The target is a bacterial DUF488 family protein.

Target sequence: MSVKTKCVYDEAEPDDGFRLLVMRFWPRGVRKDRVDGWEKELGAPKDLIKDWKSGAITWAEFSKRYRTAMREQQGKIAELAERANKETITLLCSCREGNRCHRFLLKKLIAKSG

Starting antibody Fv, numbered sequentially along each chain: VH: QVQLQESGPGLVKPSETLSLTCTVSGGPISFSFYFWGWIRQPPGKGLEWIGSIRLPESTNYNPSLKSRVTISVDTSKNQFSLKMNSMTAADTAVYYCARGDIFRNRRTGRVIYNAFFYWGQGTLVTVSS VL: QSALTQPPSVSGAPGQRVAISCTGSSAYIGTENNLHWYQQLPRTAPKLLIYGNNKRPSGVPDRFSGSQSGTSASLVITGLQPEDEADYFCQSTDVSTNVIVFGTGTKVTVL

Every structure and outcome here is a computational prediction, not a laboratory measurement.

The first design swaps heavy-chain F31 in CDR-H1 for serine. The phenylalanine rests against target E39 and the helix residues K76, E79 and L80. Relative to the baseline, the starting antibody, F31S is predicted to disfavor complex formation. Serine hydrogen-bonds to target E79 but gives up the packing, and heavy-chain Y34 loses its own bond to E79. A small polar group probably covers this patch too poorly.

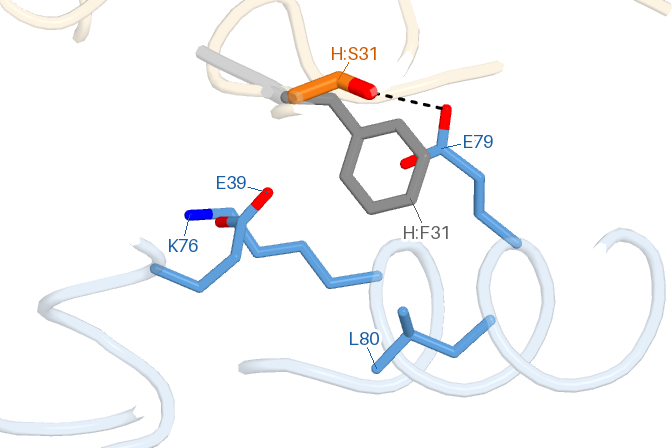
Heavy-chain F31S beside target E39, K76, E79 and L80, with the old side chain gray, the new one orange and target residues blue. Only one of the repeated predictions is pictured each time, with dashes for its possible hydrogen bonds; only those that persist from model to model count as bonds in the text.

Next is heavy-chain R54L in CDR-H2, where arginine hydrogen-bonds to the backbone of target D36. Per the model, binding moves downward. Leucine makes no lasting contact, likely because it is shorter and its side chain cannot donate a hydrogen bond.

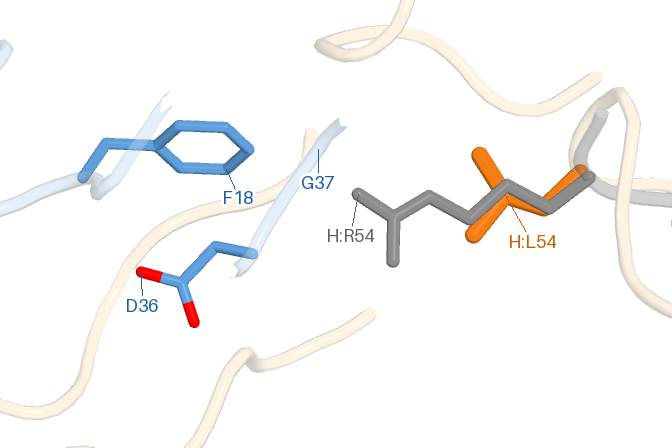
Heavy-chain R54L near target F18, D36 and G37.

Heavy-chain Y34N/R104Y changes a tyrosine that hydrogen-bonds and packs with target E79, and a CDR-H3 arginine salt-bridged to target D36. This design shows a predicted affinity loss. Asparagine only grazes E79, while the new tyrosine lies against target G17 with no salt bridge. Both acidic residues lose a partner, so either swap could be responsible.

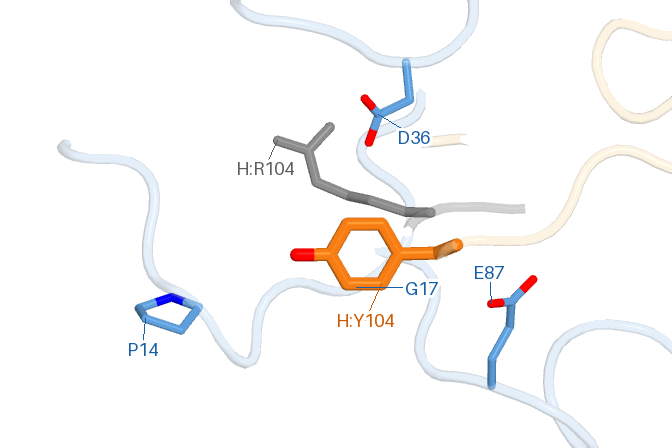
Heavy-chain R104Y with target P14, G17, D36 and E87.

Let's talk about heavy-chain G27R/Y34R. In CDR-H1, G27 only brushes target E79, which Y34 engages directly. The pair is predicted to hurt binding. Both arginines form salt bridges with E79, and heavy-chain R27 also reaches target E82, but heavy-chain R34 sits near the positive target R83. Repulsion or the missing tyrosine ring may outweigh the new charge pairs.

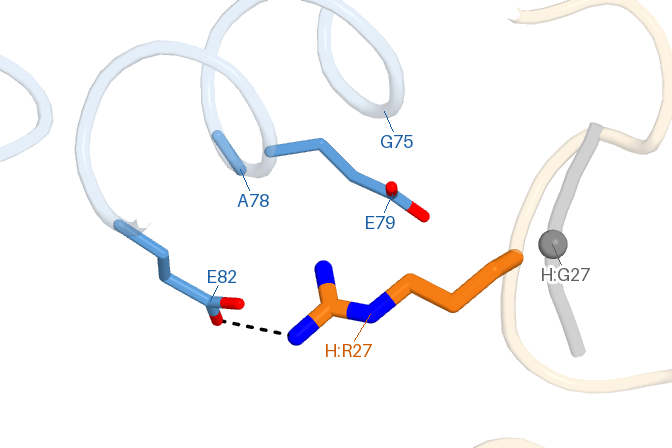
Heavy-chain G27R with target G75, A78, E79 and E82.

Heavy-chain F103Y adds a hydroxyl to a CDR-H3 ring that skims target R83 and E87. In the prediction, it leaves complex formation about the same, and the baseline stays. The tyrosine finds no stable partner, suggesting a peripheral position.

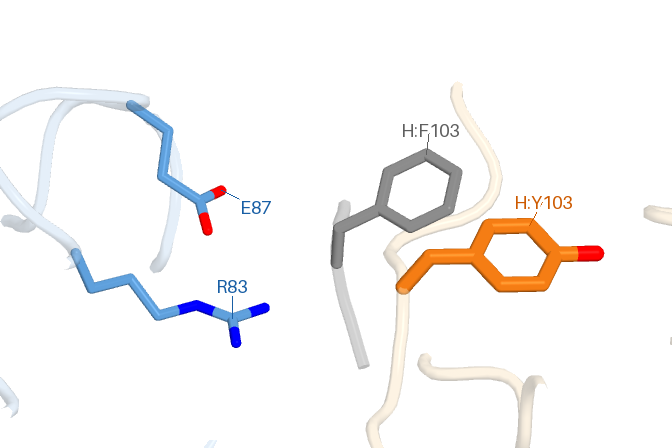
Heavy-chain F103Y near target R83 and E87.

Heavy-chain F31Y/F103P alters both the ring against the target's K76–L80 stretch and the one near target R83. Modelled binding moves sharply downward. The antibody can no longer be placed reliably, so contacts offer no explanation. The hydroxyl may fit poorly, or proline may distort CDR-H3.

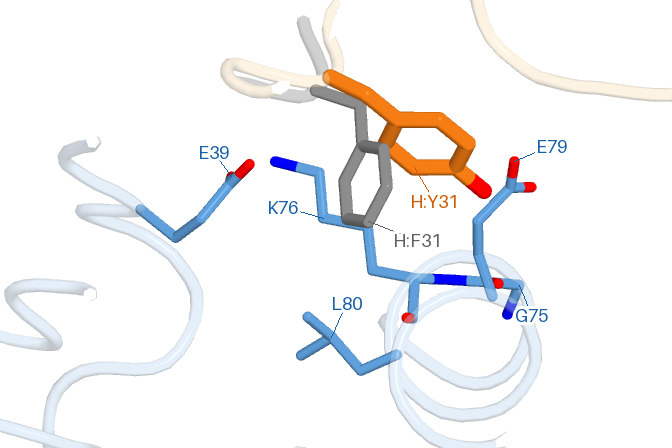
Heavy-chain F31Y with target E39, G75, K76, E79 and L80.

Heavy-chain F31R/D101S replaces the same helix-facing phenylalanine, plus a CDR-H3 aspartate in faint contact with target R83. The result is a large predicted affinity loss, again without a trustworthy binding geometry. Arginine might be unwelcome beside target K76 and L80, or the aspartate might support its own loop.

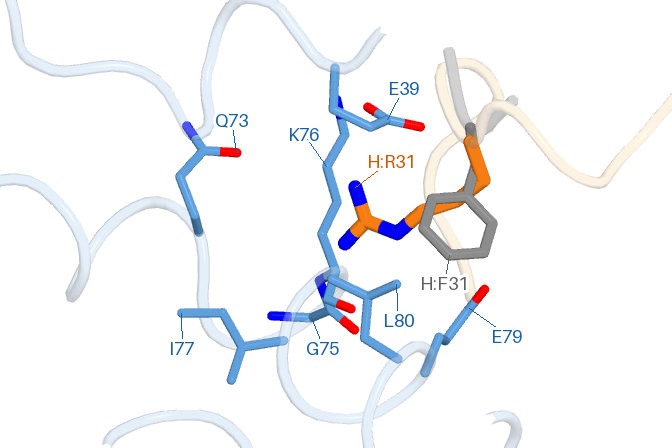
Heavy-chain F31R laid onto the earlier design's pose, with target E39, Q73, G75, K76, I77, E79 and L80.

Now consider heavy-chain S32I/I102V. S32 fits against target G37 and hydrogen-bonds to E39 through both backbone and side chain, while the I102 backbone bonds to target R83. These swaps are predicted to hurt binding badly, and the placement becomes uncertain. Isoleucine cannot reproduce serine's side-chain bond and may crowd the target strand, though neither swap is tested alone.

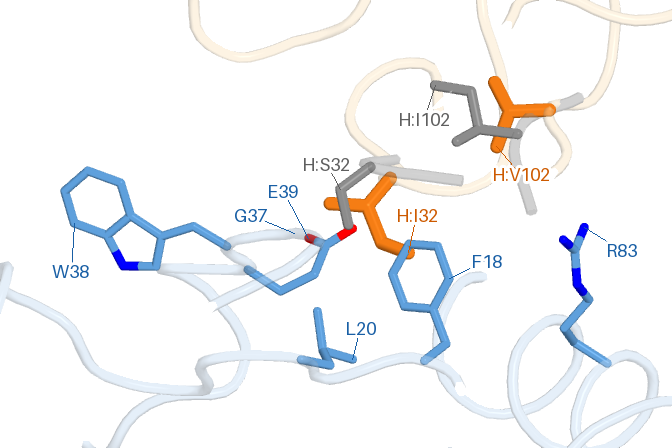
Heavy-chain S32I/I102V with target F18, L20, G37, W38, E39 and R83.

Heavy-chain F31I/F103Y revisits the ring touching target E39, K76, E79 and L80, and the ring skimming R83 and E87. Relative to the baseline, it seems to favor complex formation in the model, and it becomes the new baseline. Isoleucine touches only K76 and E79, but heavy-chain P28 and F33 now reach E79, and heavy-chain P56 meets target W38. Since F103Y alone changes little, F31I is the likelier cause. Its compact, branched shape may let neighboring residues settle closer.

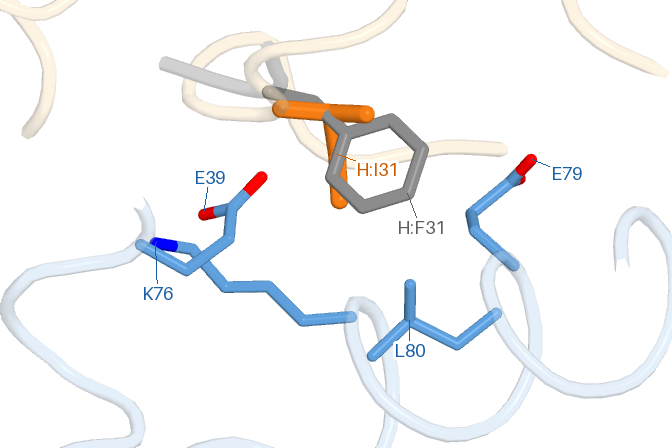
Heavy-chain F31I with target E39, K76, E79 and L80.

In heavy-chain I102V/R104K, the outgoing isoleucine has a backbone bond to target R83, and the arginine pairs with target D36 while lying near the like-charged target R19. Per the model, binding moves upward, and both swaps join the baseline. Valine keeps the backbone bond and adds contact with target F18. Lysine keeps the salt bridge, bonds to the target G17 backbone and no longer crowds R19. Better packing, reduced repulsion or both could explain the gain.

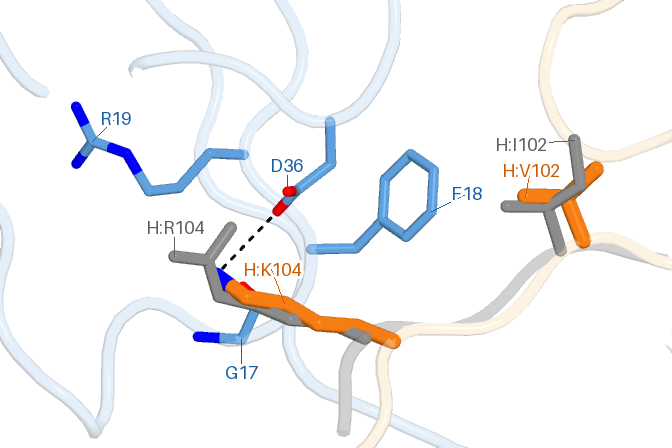
Heavy-chain I102V/R104K with target G17, F18, R19 and D36.

Heavy-chain F33H changes a CDR-H1 ring nestled among target F18, L80, R83 and I89. This design brings a predicted affinity loss. Histidine retains F18 and R83 and picks up target E79, but lets go of L80 and I89. A polar ring is probably a poor match for this largely hydrophobic pocket.

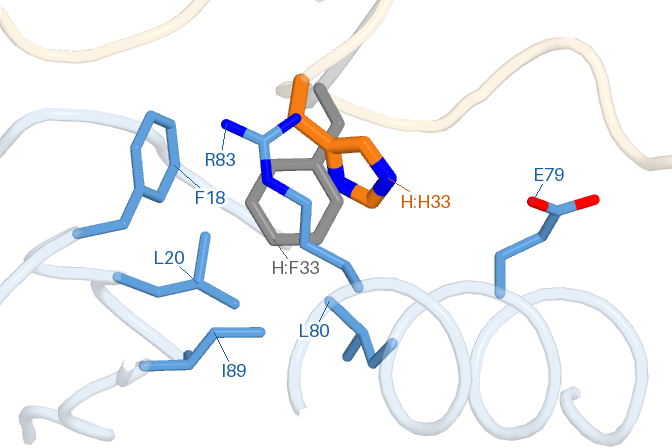
Heavy-chain F33H with target F18, L20, E79, L80, R83 and I89.

Let's turn to heavy-chain S30G/K104R. The S30 backbone bonds to target K76, and K104 engages target G17 and D36. The combination is expected to hurt binding. Glycine preserves the backbone bond and arginine the salt bridge, but the G17 bond disappears. That fits a preference for lysine, although glycine may also loosen CDR-H1.

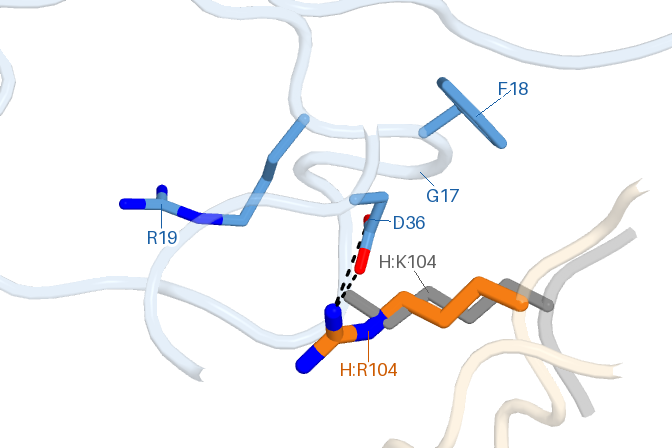
Heavy-chain K104R with target G17, F18, R19 and D36.

Heavy-chain F33L returns to the ring among target F18, L80, R83 and I89. Relative to the baseline, it is predicted to favor complex formation, and it is carried forward. Leucine loses I89 but keeps the others, adds target E79 and makes a backbone hydrogen bond to R83. Heavy-chain P28 also gains contact with target K76. Unlike histidine, leucine trims the side chain while staying nonpolar, which may seat the loop more snugly.

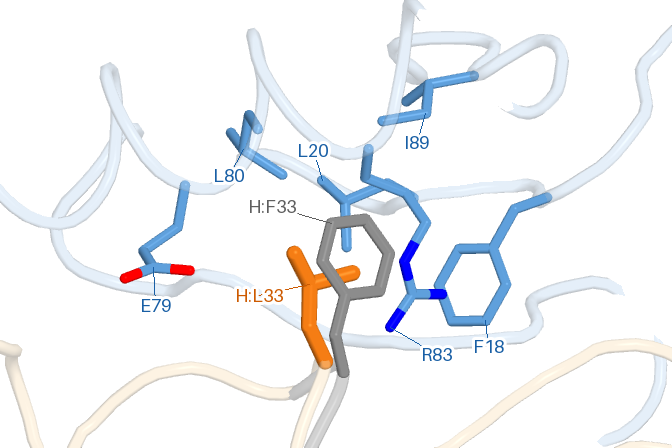
Heavy-chain F33L with target F18, L20, E79, L80, R83 and I89.

The next design combines heavy-chain I31F, at the isoleucine touching target K76 and E79, with light-chain E32D, at a CDR-L1 position with no lasting target contact. Modelled binding moves downward. The aspartate also stays clear of the target. Phenylalanine regains target E39 and L80, but heavy-chain P28 loses target G75 and E79, and heavy-chain L33 loses E79. The ring seems to gain contacts at its neighbors' expense.

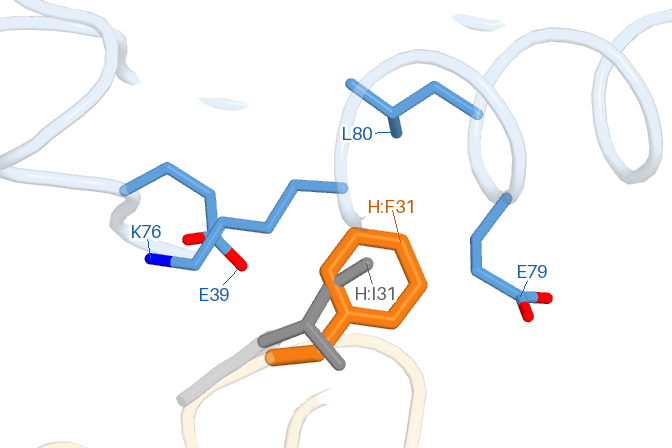
Heavy-chain I31F with target E39, K76, E79 and L80.

Heavy-chain S32Y/K104S replaces the serine bonded to target E39 and the lysine paired with target D36. The predicted affinity loss is large. Tyrosine spreads over target G37, W38 and E39 but keeps only the backbone bond to E39. The new serine retains the target G17 bond without the salt bridge. Heavy-chain P56 loses target W38 and K40, and heavy-chain V102 loses target F18. New contacts from heavy-chain R106 apparently cannot offset these losses.

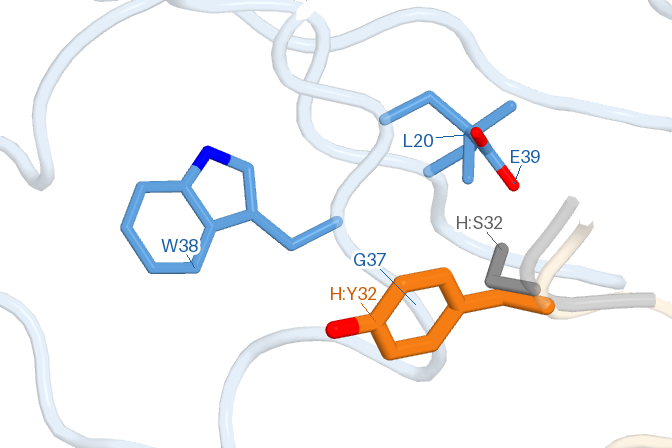
Heavy-chain S32Y with target L20, G37, W38 and E39.

Now take heavy-chain P28S/I31F. The CDR-H1 proline lies along target G75, K76 and E79, and the isoleucine shares the latter two. This pair is predicted to hurt binding. Serine merely brushes K76, and although phenylalanine reaches target L80, heavy-chain L33 again loses E79. Proline's packing and rigidity may be missed, but I31F could account for the drop too.

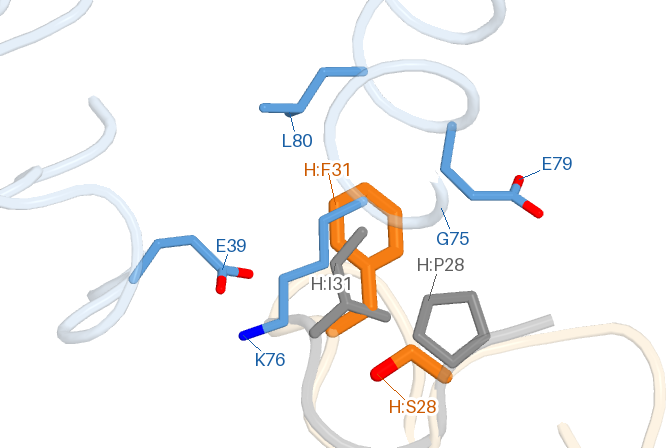
Heavy-chain P28S/I31F with target E39, G75, K76, E79 and L80.

Heavy-chain I31L/D101V changes the isoleucine against target K76 and E79, and the aspartate at the fringe of target R83. Relative to the baseline, it is predicted to strongly disfavor complex formation. The antibody adopts a different pose, with leucine against target D33 and D36, and valine against target A12, E13 and P14. Both designs that replace heavy-chain D101 fare badly, hinting at a structural role, but both also change heavy-chain position 31.

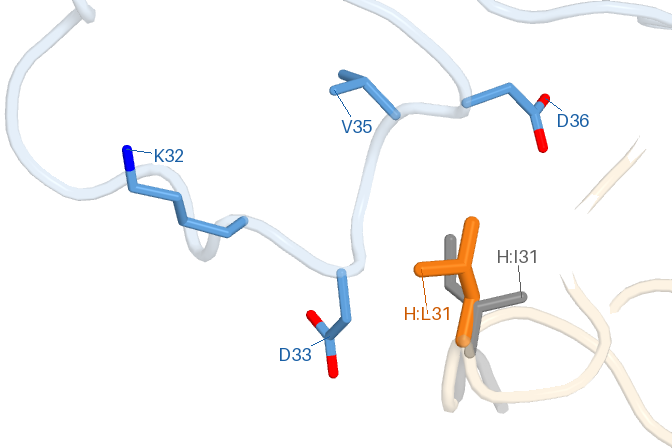
Heavy-chain I31L with the old binder laid onto the new pose, showing target K32, D33, V35 and D36.

The best design carries heavy-chain F31I/F33L/I102V/F103Y/R104K. Its predicted binding is far better than that of the starting antibody, and its interface is modelled with confidence.

Final sequence: VH: QVQLQESGPGLVKPSETLSLTCTVSGGPISISLYFWGWIRQPPGKGLEWIGSIRLPESTNYNPSLKSRVTISVDTSKNQFSLKMNSMTAADTAVYYCARGDVYKNRRTGRVIYNAFFYWGQGTLVTVSS VL: QSALTQPPSVSGAPGQRVAISCTGSSAYIGTENNLHWYQQLPRTAPKLLIYGNNKRPSGVPDRFSGSQSGTSASLVITGLQPEDEADYFCQSTDVSTNVIVFGTGTKVTVL

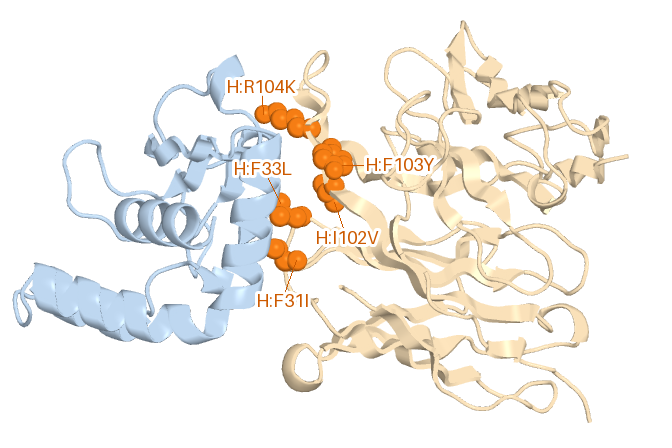
The final complex, with the target pale blue, the binder pale orange and side chains that differ from the start as orange spheres.

The predictions favor a heavy-chain interface in which CDR-H1 fits closely against the target helix from G75 to R83. Medium-sized hydrophobic side chains do best here: heavy-chain I31 against target K76 and E79, and heavy-chain L33 among target F18, L80 and R83. The best design also keeps heavy-chain P28 along the helix, the S30 backbone bonded to target K76, and Y34 bonded to target E79.

Along the target's strands, the model favors small, polar heavy-chain S32 for target E39, with heavy-chain P56 against target W38 and K40, and heavy-chain V102 against target F18. Around target D36, it favors positive hydrogen-bond donors: heavy-chain R54 for the backbone and K104 for the carboxylate, with heavy-chain V111 packed alongside.

The predictions argue against serine or an aromatic ring at heavy-chain position 31, histidine at 33 and leucine at 54. With less certainty, because the swaps come in pairs, they also discourage bulk at heavy-chain position 32, positive charge near target R83, giving up the salt bridge to target D36, and replacing heavy-chain D101.